# Self-Study: Binding the Single-Stranded DNA-Binding Protein of a Bacteroidales Bacterium

The target is a single-stranded DNA-binding protein from a Bacteroidales bacterium.

Target sequence: MKTQEKNNEKMLNEVENGQVEEFSEDLCLDENAFAEKLAGIISEQRSVNMLLLKGFIASDVQVFNYGTWEKYSFTLGVSERKWNGANFEYYNQYLPITLNGVLADIVGKQYKKGNEIIVLATIHRRVKEIDGKRRAFYDIKANDLYAVNKSQSAKVA

Starting binder sequence: SVSKEAILRAAFAAMLDNVDQVFDALARDGAETPEERERLRQFLKRQNRANEGAFLRILREREAS

The predicted pose of the binder on its target:
């Protein structure tokens, strides 16, 4: 608990100093590299488990300690508009995203709450026994993170 | 031979099945309410379908150039 709070405060201070904004501009989504990654997945003809999510960072990076290993996580907020039969309603979905240590460092050092981010992830079922009963959880694990960028041609004007 | 588009469509179909398998298990044992669970399931399926459209467009553009 204390270590998680201390690490989060450090990450927030680095974000507030503007270093995240500089790195965010350097971490633009490269269309060609992204398309090559997808083409590689397709050409391997293996099972595919892939979610692409674009949203905003809704929490600090949290650390969960399980003895011999650690889990890192943040909450991704995703807004959408849905027709309910009479009106459009706005819904925010708040998704816990599991990170490895490298990706947790990127989120903590290069981003702050409210920043947009793109997550390429996998979704899994995890089963755990709690009080003698089976309990199922979903887990969205990030494989890659991409900055949300504007077209470089659009910036010329 | 099988086209890249056919492989991609099959892959995204498999991802829809993955989402449904996860949420069927959550319906049996998960902590979220039924309304929240179904809202999230349908959201992820919509995102998956939108992503399929975007990826097909990228592949078609690369093959045309």
């Amino acid at each position: 608990m204390k270590t998680q709070e201390k690490n989060n405060e450090k990450m927030l201070n680095e974000v507030e100093n503007g270093q995240v904004e500089e790195f965010s501009e350097d971490l633009c989504l490269d269309e060609n590299a992204f398309a090559e990654k997808l083409a590689g997945i397709i050409s391997e003809q293996r099972s595919v488990n892939m979610l692409l999510l674009k949203g905003f960072i809704a929490s600090d990076v949290q650390v969960f300690n399980y003895g011999t290993w650690e889990k890192y996580s943040f909450t991704l907020g995703v807004s959408e508009r849905k027709w309910n039969g009479a009106n459009f309603e706005y819904y925010n979905q708040y998704l816990p995203i599991t990170l490895n240590g490298v990706l947790a460092d990127i989120v903590g050092k290069q981003y702050k709450k409210g920043n947009e981010i793109i997550v390429l992830a996998t979704i899994h079922r995890r089963v755990k026994e709690i009080d003698g009963k089976r309990r199922a959880f979903y887990d969205i694990k990030a494989n890659d993170l991409y900055a949300v960028n504007k077209s470089q041609s659009a910036k010329v004007a | 031979s099988v086209s890249k588009e056919a492989i991609l469509r099959a892959a995204f179909a498999a991802m829809l099945d993955n989402v449904d398998q996860v949420f069927d298990a959550l319906a049996r044992d998960g902590a979220e309410t039924p309304e929240e669970r179904e809202r999230l399931r349908q959201f992820l399926k919509r995102q998956n379908r939108a992503n399929e459209g975007a990826f097909l467009r990228i592949l078609r553009e690369r093959e045309a150039s």

Every complex here is a computed model, and every verdict on binding is a prediction drawn from such models, not a laboratory measurement.

## A11Q, D29E and G53P

The starting binder is the first reference. In its first helix, A11 packs against the target's V48. In the loop, D29 forms a salt bridge with the target's R134, makes a backbone H-bond to R135 and touches A136. G53, in the second helix, has no steady target contact. How would you describe the impact of A11Q, D29E and G53P together on binding?

Strongly negative, most likely. The model finds no placement of this candidate that can be trusted, so there are no new contacts to read. Proline disrupts helix hydrogen bonding, so G53P may be part of the trouble, but nothing here separates the three edits. The reference stays.

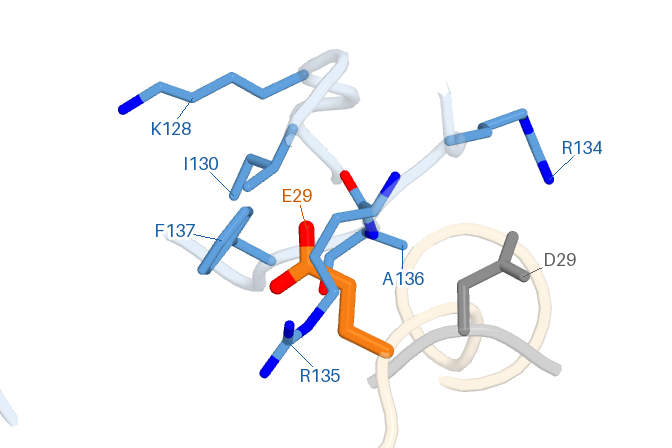
D29E in orange over the old side chain in gray, laid onto the earlier design's pose, with target residues including R134, R135 and A136 in blue. Only one of the repeated predictions is pictured each time, with dashes for its possible hydrogen bonds; a bond that most other predictions lack is treated as absent in the text.

## N51W and A54S

Both positions lie in the second helix. The side chain of N51 H-bonds to the backbone of the target's L52 and packs on that residue; A54 touches nothing steadily. Does the pair N51W and A54S compromise recognition of the target?

No, recognition is predicted to improve. W51 keeps the H-bond to L52's backbone and also packs on the target's F23, K54 and I118, while S54 still has no steady contact. The likely reason is tryptophan's broad aromatic surface, which suits this largely nonpolar patch, though A54S came along with it. Both edits carry forward into the new reference.

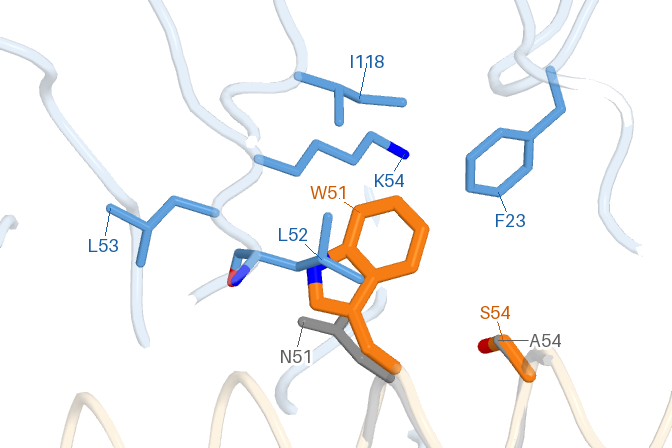
N51W and A54S, with the old binder laid onto the new pose, beside target residues F23, L52, L53, K54 and I118.

## L26I and F43M

L26, late in the first helix, packs on the target's R125, A136, F137 and Y138. F43, in the second helix, lies against V78, E80, Q93 and L95. For binding to the target, is the L26I and F43M variant an upgrade or a downgrade?

An upgrade, by prediction. M43 keeps all of F43's partners, and I26 keeps all but F137. Elsewhere, Q47 gains a side-chain H-bond to the backbone of the target's K54. Methionine is flexible as well as nonpolar, which may help it settle here, but the gain belongs to the pair. Both edits are kept.

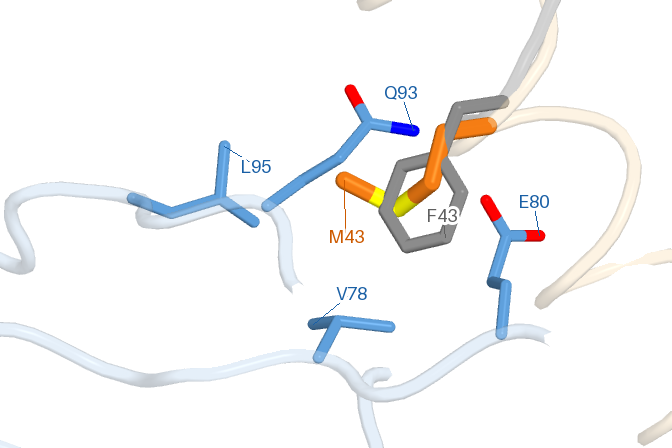
F43M beside target residues V78, E80, Q93 and L95.

## R39Q and N48T

On the second helix, R39 packs on the target's Q93. N48 packs on L51, and its side chain H-bonds to the backbone of L52. Is the R39Q and N48T variant going to bind the target worse?

No, better, according to the prediction. Yet Q39 only grazes Q93, T48 only grazes L51, and the H-bond to L52 is gone. The contacts don't explain this improvement. Both edits join the reference all the same.

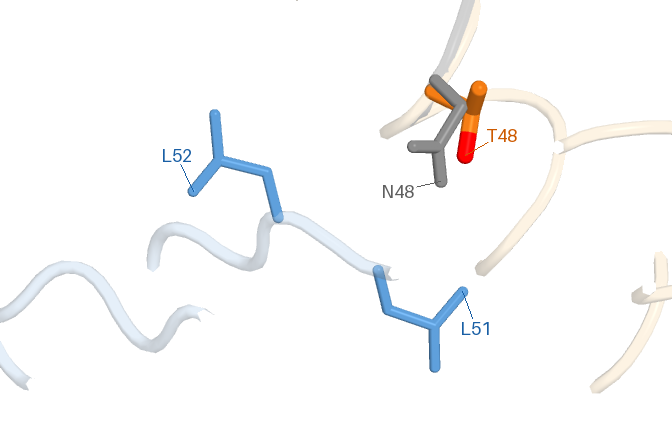
N48T beside target residues L51 and L52.

## G30A and L40A

G30, in the loop, makes only slight contact with the target's A136. L40, in the second helix, packs on L95 and Y138. What are G30A and L40A likely to do to binding?

Likely diminish it, and by a large margin. The model offers no dependable pose. Glycine's backbone is unusually flexible, and losing that freedom in the loop may matter, but the two edits can't be told apart here. The reference is unchanged.

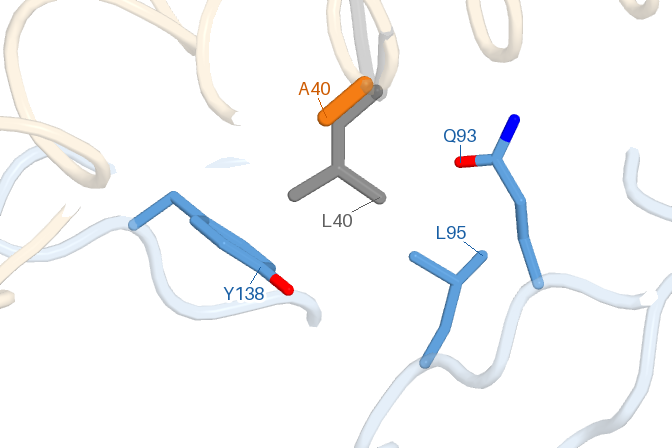
L40A, laid onto the earlier design's pose, beside target residues Q93, L95 and Y138.

## L8S and Q47M

L8, near the start of the first helix, packs on the target's A35. Q47, in the second, packs on L53, and its side chain H-bonds to the backbone of K54. What's the effect of L8S and Q47M on binding to the target?

Negative, and heavily so in the prediction. No reliable complex emerges. Serine is smaller and more polar than leucine, so it probably gives up nonpolar contact with A35; Q47M may contribute too. Neither edit is kept.

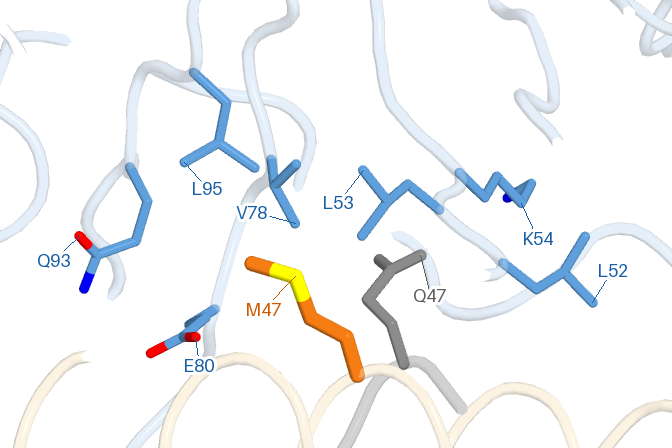
Q47M beside target residues including L53, K54, V78 and L95.

## A10H and A31G

A10, in the first helix, just brushes the target's I42. A31, in the loop, shares a backbone-backbone H-bond with A136 and packs on F137. How would you describe the impact of A10H and A31G on binding?

Negligible, most likely. H10 now packs on I42, while G31 has only slight contact with A136, and nearby backbone H-bonds from A25 and D29 are lost. The larger histidine's added contact may offset those losses. With no clear gain, the reference stays as it was.

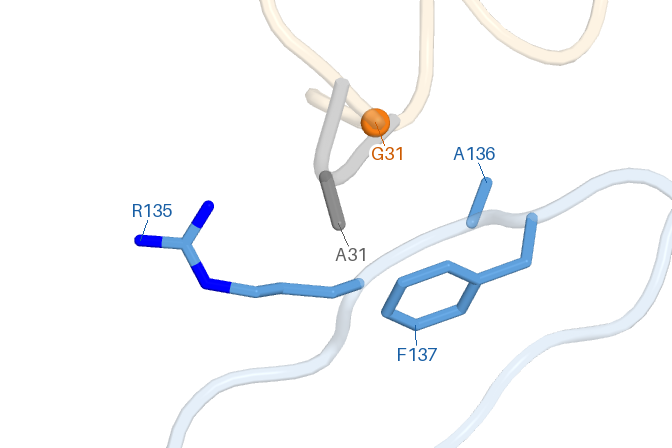
A31G beside target residues R135, A136 and F137.

## A31I and R49E

A31 again starts with its backbone H-bond to the target's A136 and its packing on F137. R49, in the second helix, has no steady contact. Does the pair A31I and R49E compromise recognition of the target?

Yes, recognition is predicted to be worse. I31 packs on R135 instead, without the backbone H-bond, and E49 comes near the target's E21. Two negative charges repel, which may contribute, though the edits aren't separated. The reference holds.

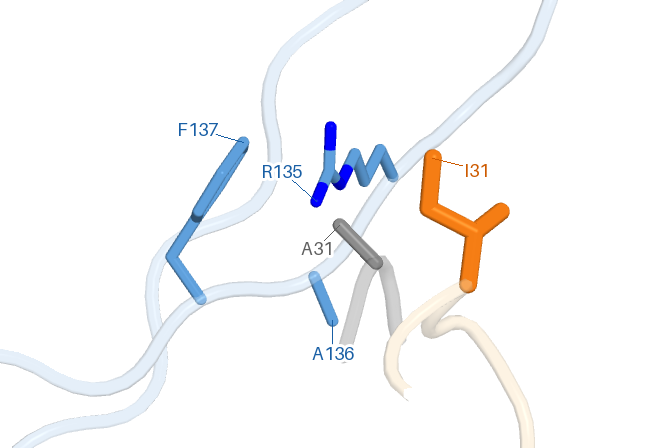
A31I beside target residues R135, A136 and F137.

## Q39E and M43H

Q39 lightly touches the target's Q93, while M43 packs on V78, Q93 and L95. For binding to the target, is the Q39E and M43H variant an upgrade or a downgrade?

A downgrade, and a large one by prediction, despite some appealing new contacts. E39 forms a salt bridge with K82 and an H-bond to Q93; H43 H-bonds to E80 but no longer packs on L95. Histidine is more polar than methionine and may suit this partly nonpolar spot less well. Both edits are dropped.

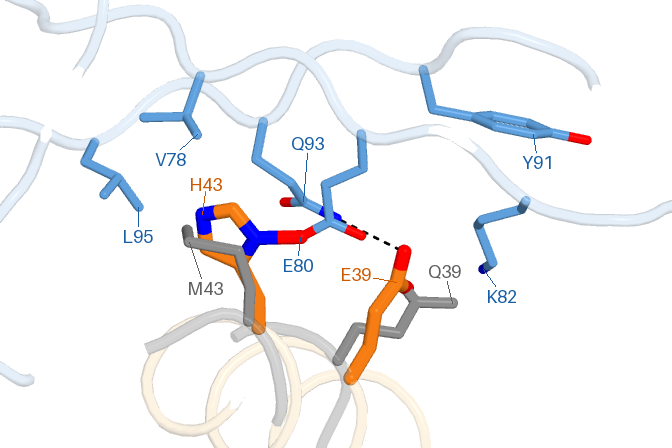
M43H and Q39E beside target residues including V78, E80, K82, Q93 and L95.

## D29E and Q47V

In the reference, D29 now pairs with the target's R125 in a salt bridge and shares a backbone-backbone H-bond with A136. Q47 still packs on L53, with its side chain H-bonded to the backbone of K54. Is the D29E and Q47V variant going to bind the target worse?

Yes, far worse, if the prediction holds. The model can't place the candidate convincingly. Valine's side chain cannot form Q47's H-bond, a plausible part of the loss, but D29E is equally present. The reference remains.

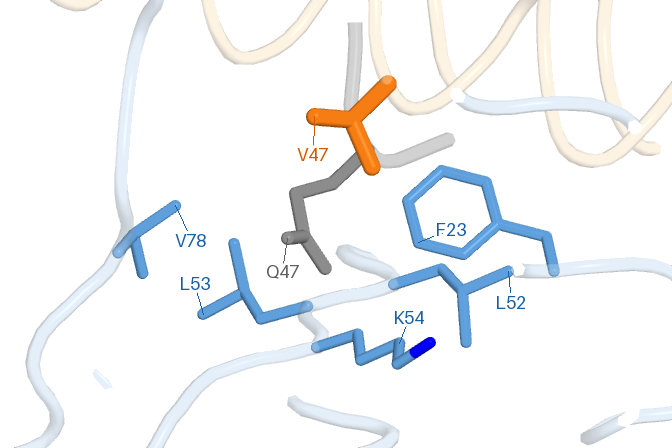
Q47V beside target residues including F23, L52, L53, K54 and V78.

## A50R and W51N

A50, in the second helix, packs on the target's F23. Its neighbor W51 packs on F23, L27, L52 and I118, and its side chain H-bonds to L52's backbone. What are A50R and W51N likely to do to binding?

Likely diminish it, by a wide margin. N51 keeps the H-bond and touches L52, but loses its other partners; R50 merely grazes S79. The lost aromatic surface is a reasonable suspect, though A50R may share the blame. W51 and A50 stay in the reference.

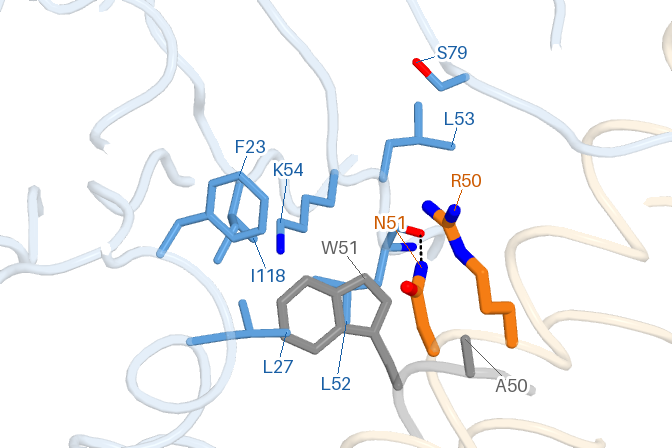
W51N and A50R beside target residues including F23, L27, L52, S79 and I118.

## L44Y and S54N

L44, in the second helix, packs on the target's L51. S54 now H-bonds through its side chain to the backbone of the target's F23. What's the effect of L44Y and S54N on binding to the target?

Negative, with a large predicted loss. No credible pose appears. Tyrosine is bulkier than leucine and carries a polar hydroxyl, so it may fit poorly against L51, but S54N can't be cleared. The reference doesn't change.

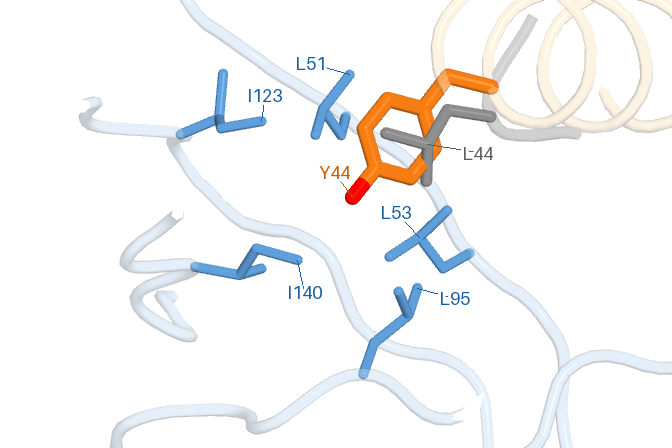
L44Y beside target residues L51, L53, L95, I123 and I140.

## M15E and M43L

M15, in the first helix, packs on the target's V48 and M50. M43 lies against V78, Q93 and L95. How would you describe the impact of M15E and M43L on binding?

Negative, most likely, though not drastically. E15 touches V48, N49, M50 and L51 and H-bonds to M50's backbone; L43 keeps M43's partners and adds E80. The contacts look fuller, not poorer. Placing a charge among nonpolar side chains may carry a cost that they don't show. Neither edit is kept.

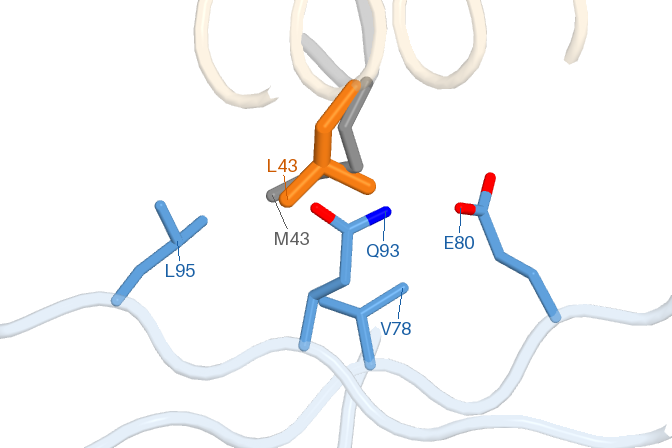
M43L beside target residues V78, E80, Q93 and L95.

## P34A, L40A and E52K

All three positions are in the second helix. L40 packs on the target's L95 and Y138, while P34 and E52 have no steady target contact. Does the trio P34A, L40A and E52K compromise recognition of the target?

No, recognition is predicted to improve. A40 keeps Y138 but loses L95, and A34 and K52 still make no steady contact. Elsewhere, the binder's F23 gains packing on Y138, I26 regains F137, and Q39 makes a backbone H-bond to Q93. These gains may help, but no single edit can claim them. All three carry forward.

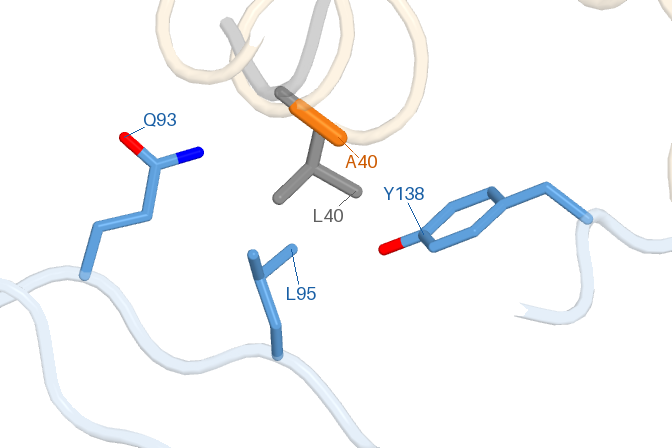
L40A beside target residues Q93, L95 and Y138.

## F12W, A25N and A31G

F12, in the first helix, packs on the target's L38. A25 makes a backbone H-bond to R125, and A31 shares a backbone-backbone H-bond with A136. For binding to the target, is the F12W, A25N and A31G variant an upgrade or a downgrade?

A downgrade, predicted to be severe. W12 packs on F34 as well as L38, but N25 and G31 barely meet their old partners, and D29 loses its backbone H-bond with A136. Similar losses accompanied A31G earlier without a clear penalty, so F12W or A25N may matter more; the contacts don't settle which. The reference stands.

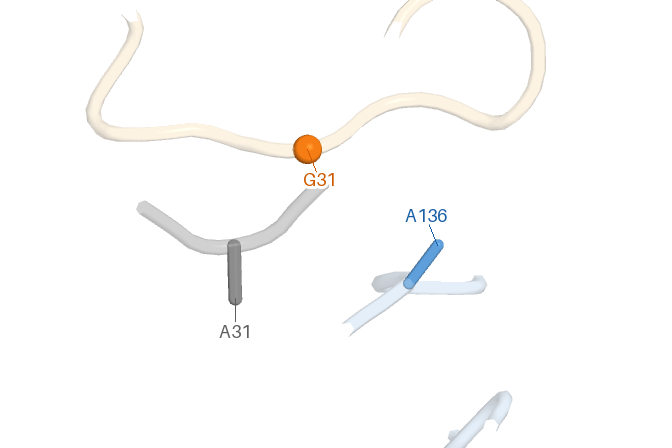
A31G, with the old binder laid onto the new pose, beside target residue A136.

## M15W, G30Y and M43V

M15 packs on the target's V48 and M50, G30 lightly meets R135 and A136, and M43 packs on V78, Q93 and L95. Is the M15W, G30Y and M43V variant going to bind the target worse?

Yes, far worse, by prediction. The model gives no pose worth interpreting. Tyrosine is far larger than glycine and may crowd the loop, but any of the three edits could be responsible. None is adopted.

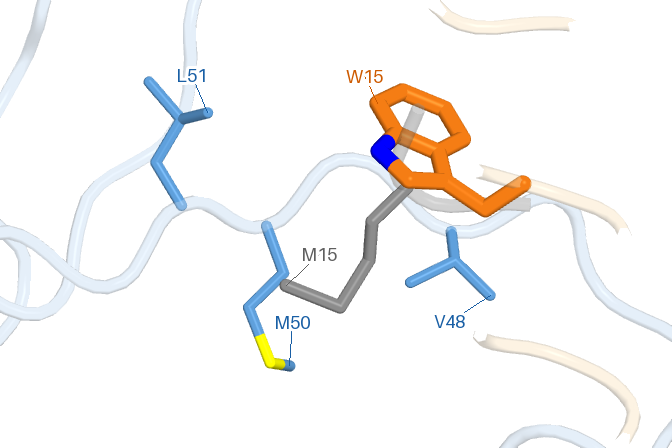
M15W, laid onto the earlier design's pose, beside target residues V48, M50 and L51.

## A11N and F23R

Both residues sit in the first helix. A11 now packs on the target's L38 and I42, and the binder's F23 packs on I123 and Y138. What are A11N and F23R likely to do to binding?

Likely diminish it, substantially. Again, no pose can be relied on. Arginine replaces an aromatic ring with a charged chain, a poor exchange beside I123 if that inference is right, though A11N is a suspect too. The reference is untouched.

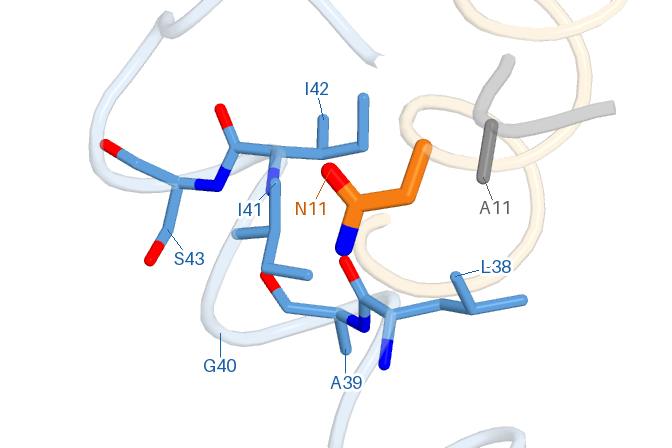
A11N, laid onto the earlier design's pose, beside target residues including L38, A39, I41 and I42.

## A11L and A14L

A11 packs on the target's L38 and I42; A14, one turn further along the same helix, packs on V48. What's the effect of A11L and A14L on binding to the target?

Negative, and strongly so in the prediction. The candidate has no dependable pose. Leucine is nonpolar like alanine, so size is the likelier problem: the longer side chains may hold the helix away from the target. The edits weren't separated, and both are rejected.

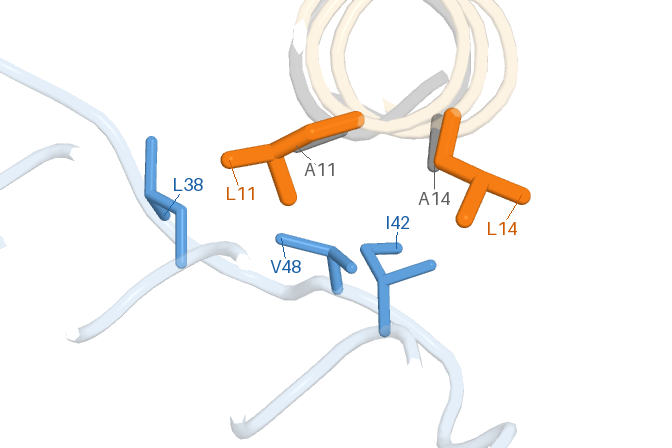
A11L and A14L, laid onto the earlier design's pose, beside target residues L38, I42 and V48.

## L8F, V19I and R46S

L8 packs on the target's A35, and V19 barely reaches L51, both from the first helix. On the second, R46 forms a salt bridge with E80. How would you describe the impact of L8F, V19I and R46S on binding?

Strongly negative, most likely. No trustworthy complex is found. Serine has no charge with which to pair with E80, so losing that salt bridge may hurt, but the other two edits may also contribute. The reference is kept.

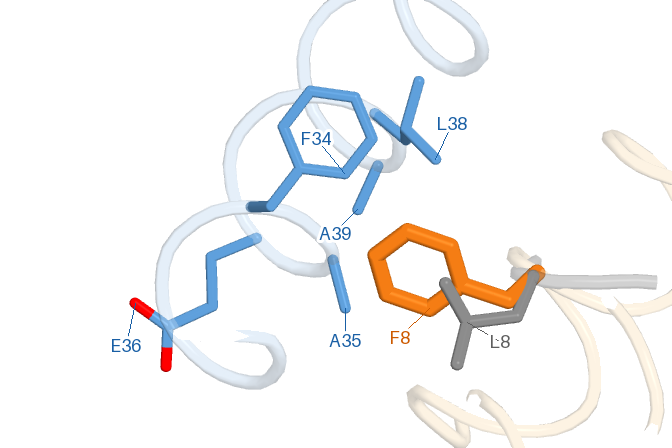
L8F, laid onto the earlier design's pose, beside target residues including F34, A35, L38 and A39.

## The best design

The overall best is the candidate that added P34A, L40A and E52K to the earlier N51W, A54S, L26I, F43M, R39Q and N48T. It is predicted to bind far better than the starting binder.

Final binder sequence: SVSKEAILRAAFAAMLDNVDQVFDAIARDGAETAEEREQARQMLKRQTRAWKGSFLRILREREAS

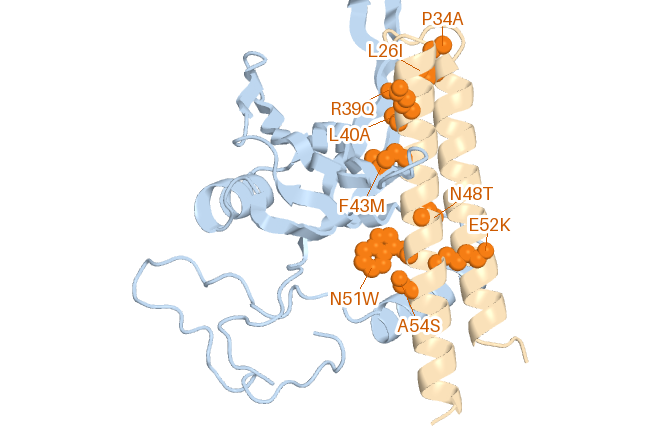
The whole final complex, with the target in pale blue, the binder in pale orange and the side chains that differ from the start as orange spheres.

## What this target wants from a binder

The predictions favor a first helix that lies close to the target. Positions 11 and 14 face L38, I42 and V48 and appear to want alanine: polar or larger replacements at 11 all sit in badly failing combinations, as does leucine at 14. Position 8 favors leucine over serine or phenylalanine, position 15 methionine over glutamate or tryptophan, and position 23 an aromatic ring against I123 and Y138.

In the loop, aspartate at 29 is worth keeping for its pairing with arginine, since glutamate fails in both combinations tried. Glycine at 30 also looks valuable: G30A fails alongside L40A, yet L40A later belongs to a successful set. Position 31 seems to tolerate glycine in one setting, while isoleucine accompanies a loss.

On the second helix, tryptophan at 51 is the clearest asset, covering nonpolar surface around L52 and I118 while holding an H-bond. Methionine at 43 is favored over histidine, leucine or valine, and leucine at 44 over tyrosine. Arginine at 46 answers E80, and glutamine at 47 reaches K54's backbone.

Avoid bulk where the helix or loop sits close, charge or extra polarity in nonpolar patches, and negative charge near E21. Added contacts alone are no guarantee, as Q39E with M43H shows. Because the edits were tested in groups, these remain leanings, not proofs.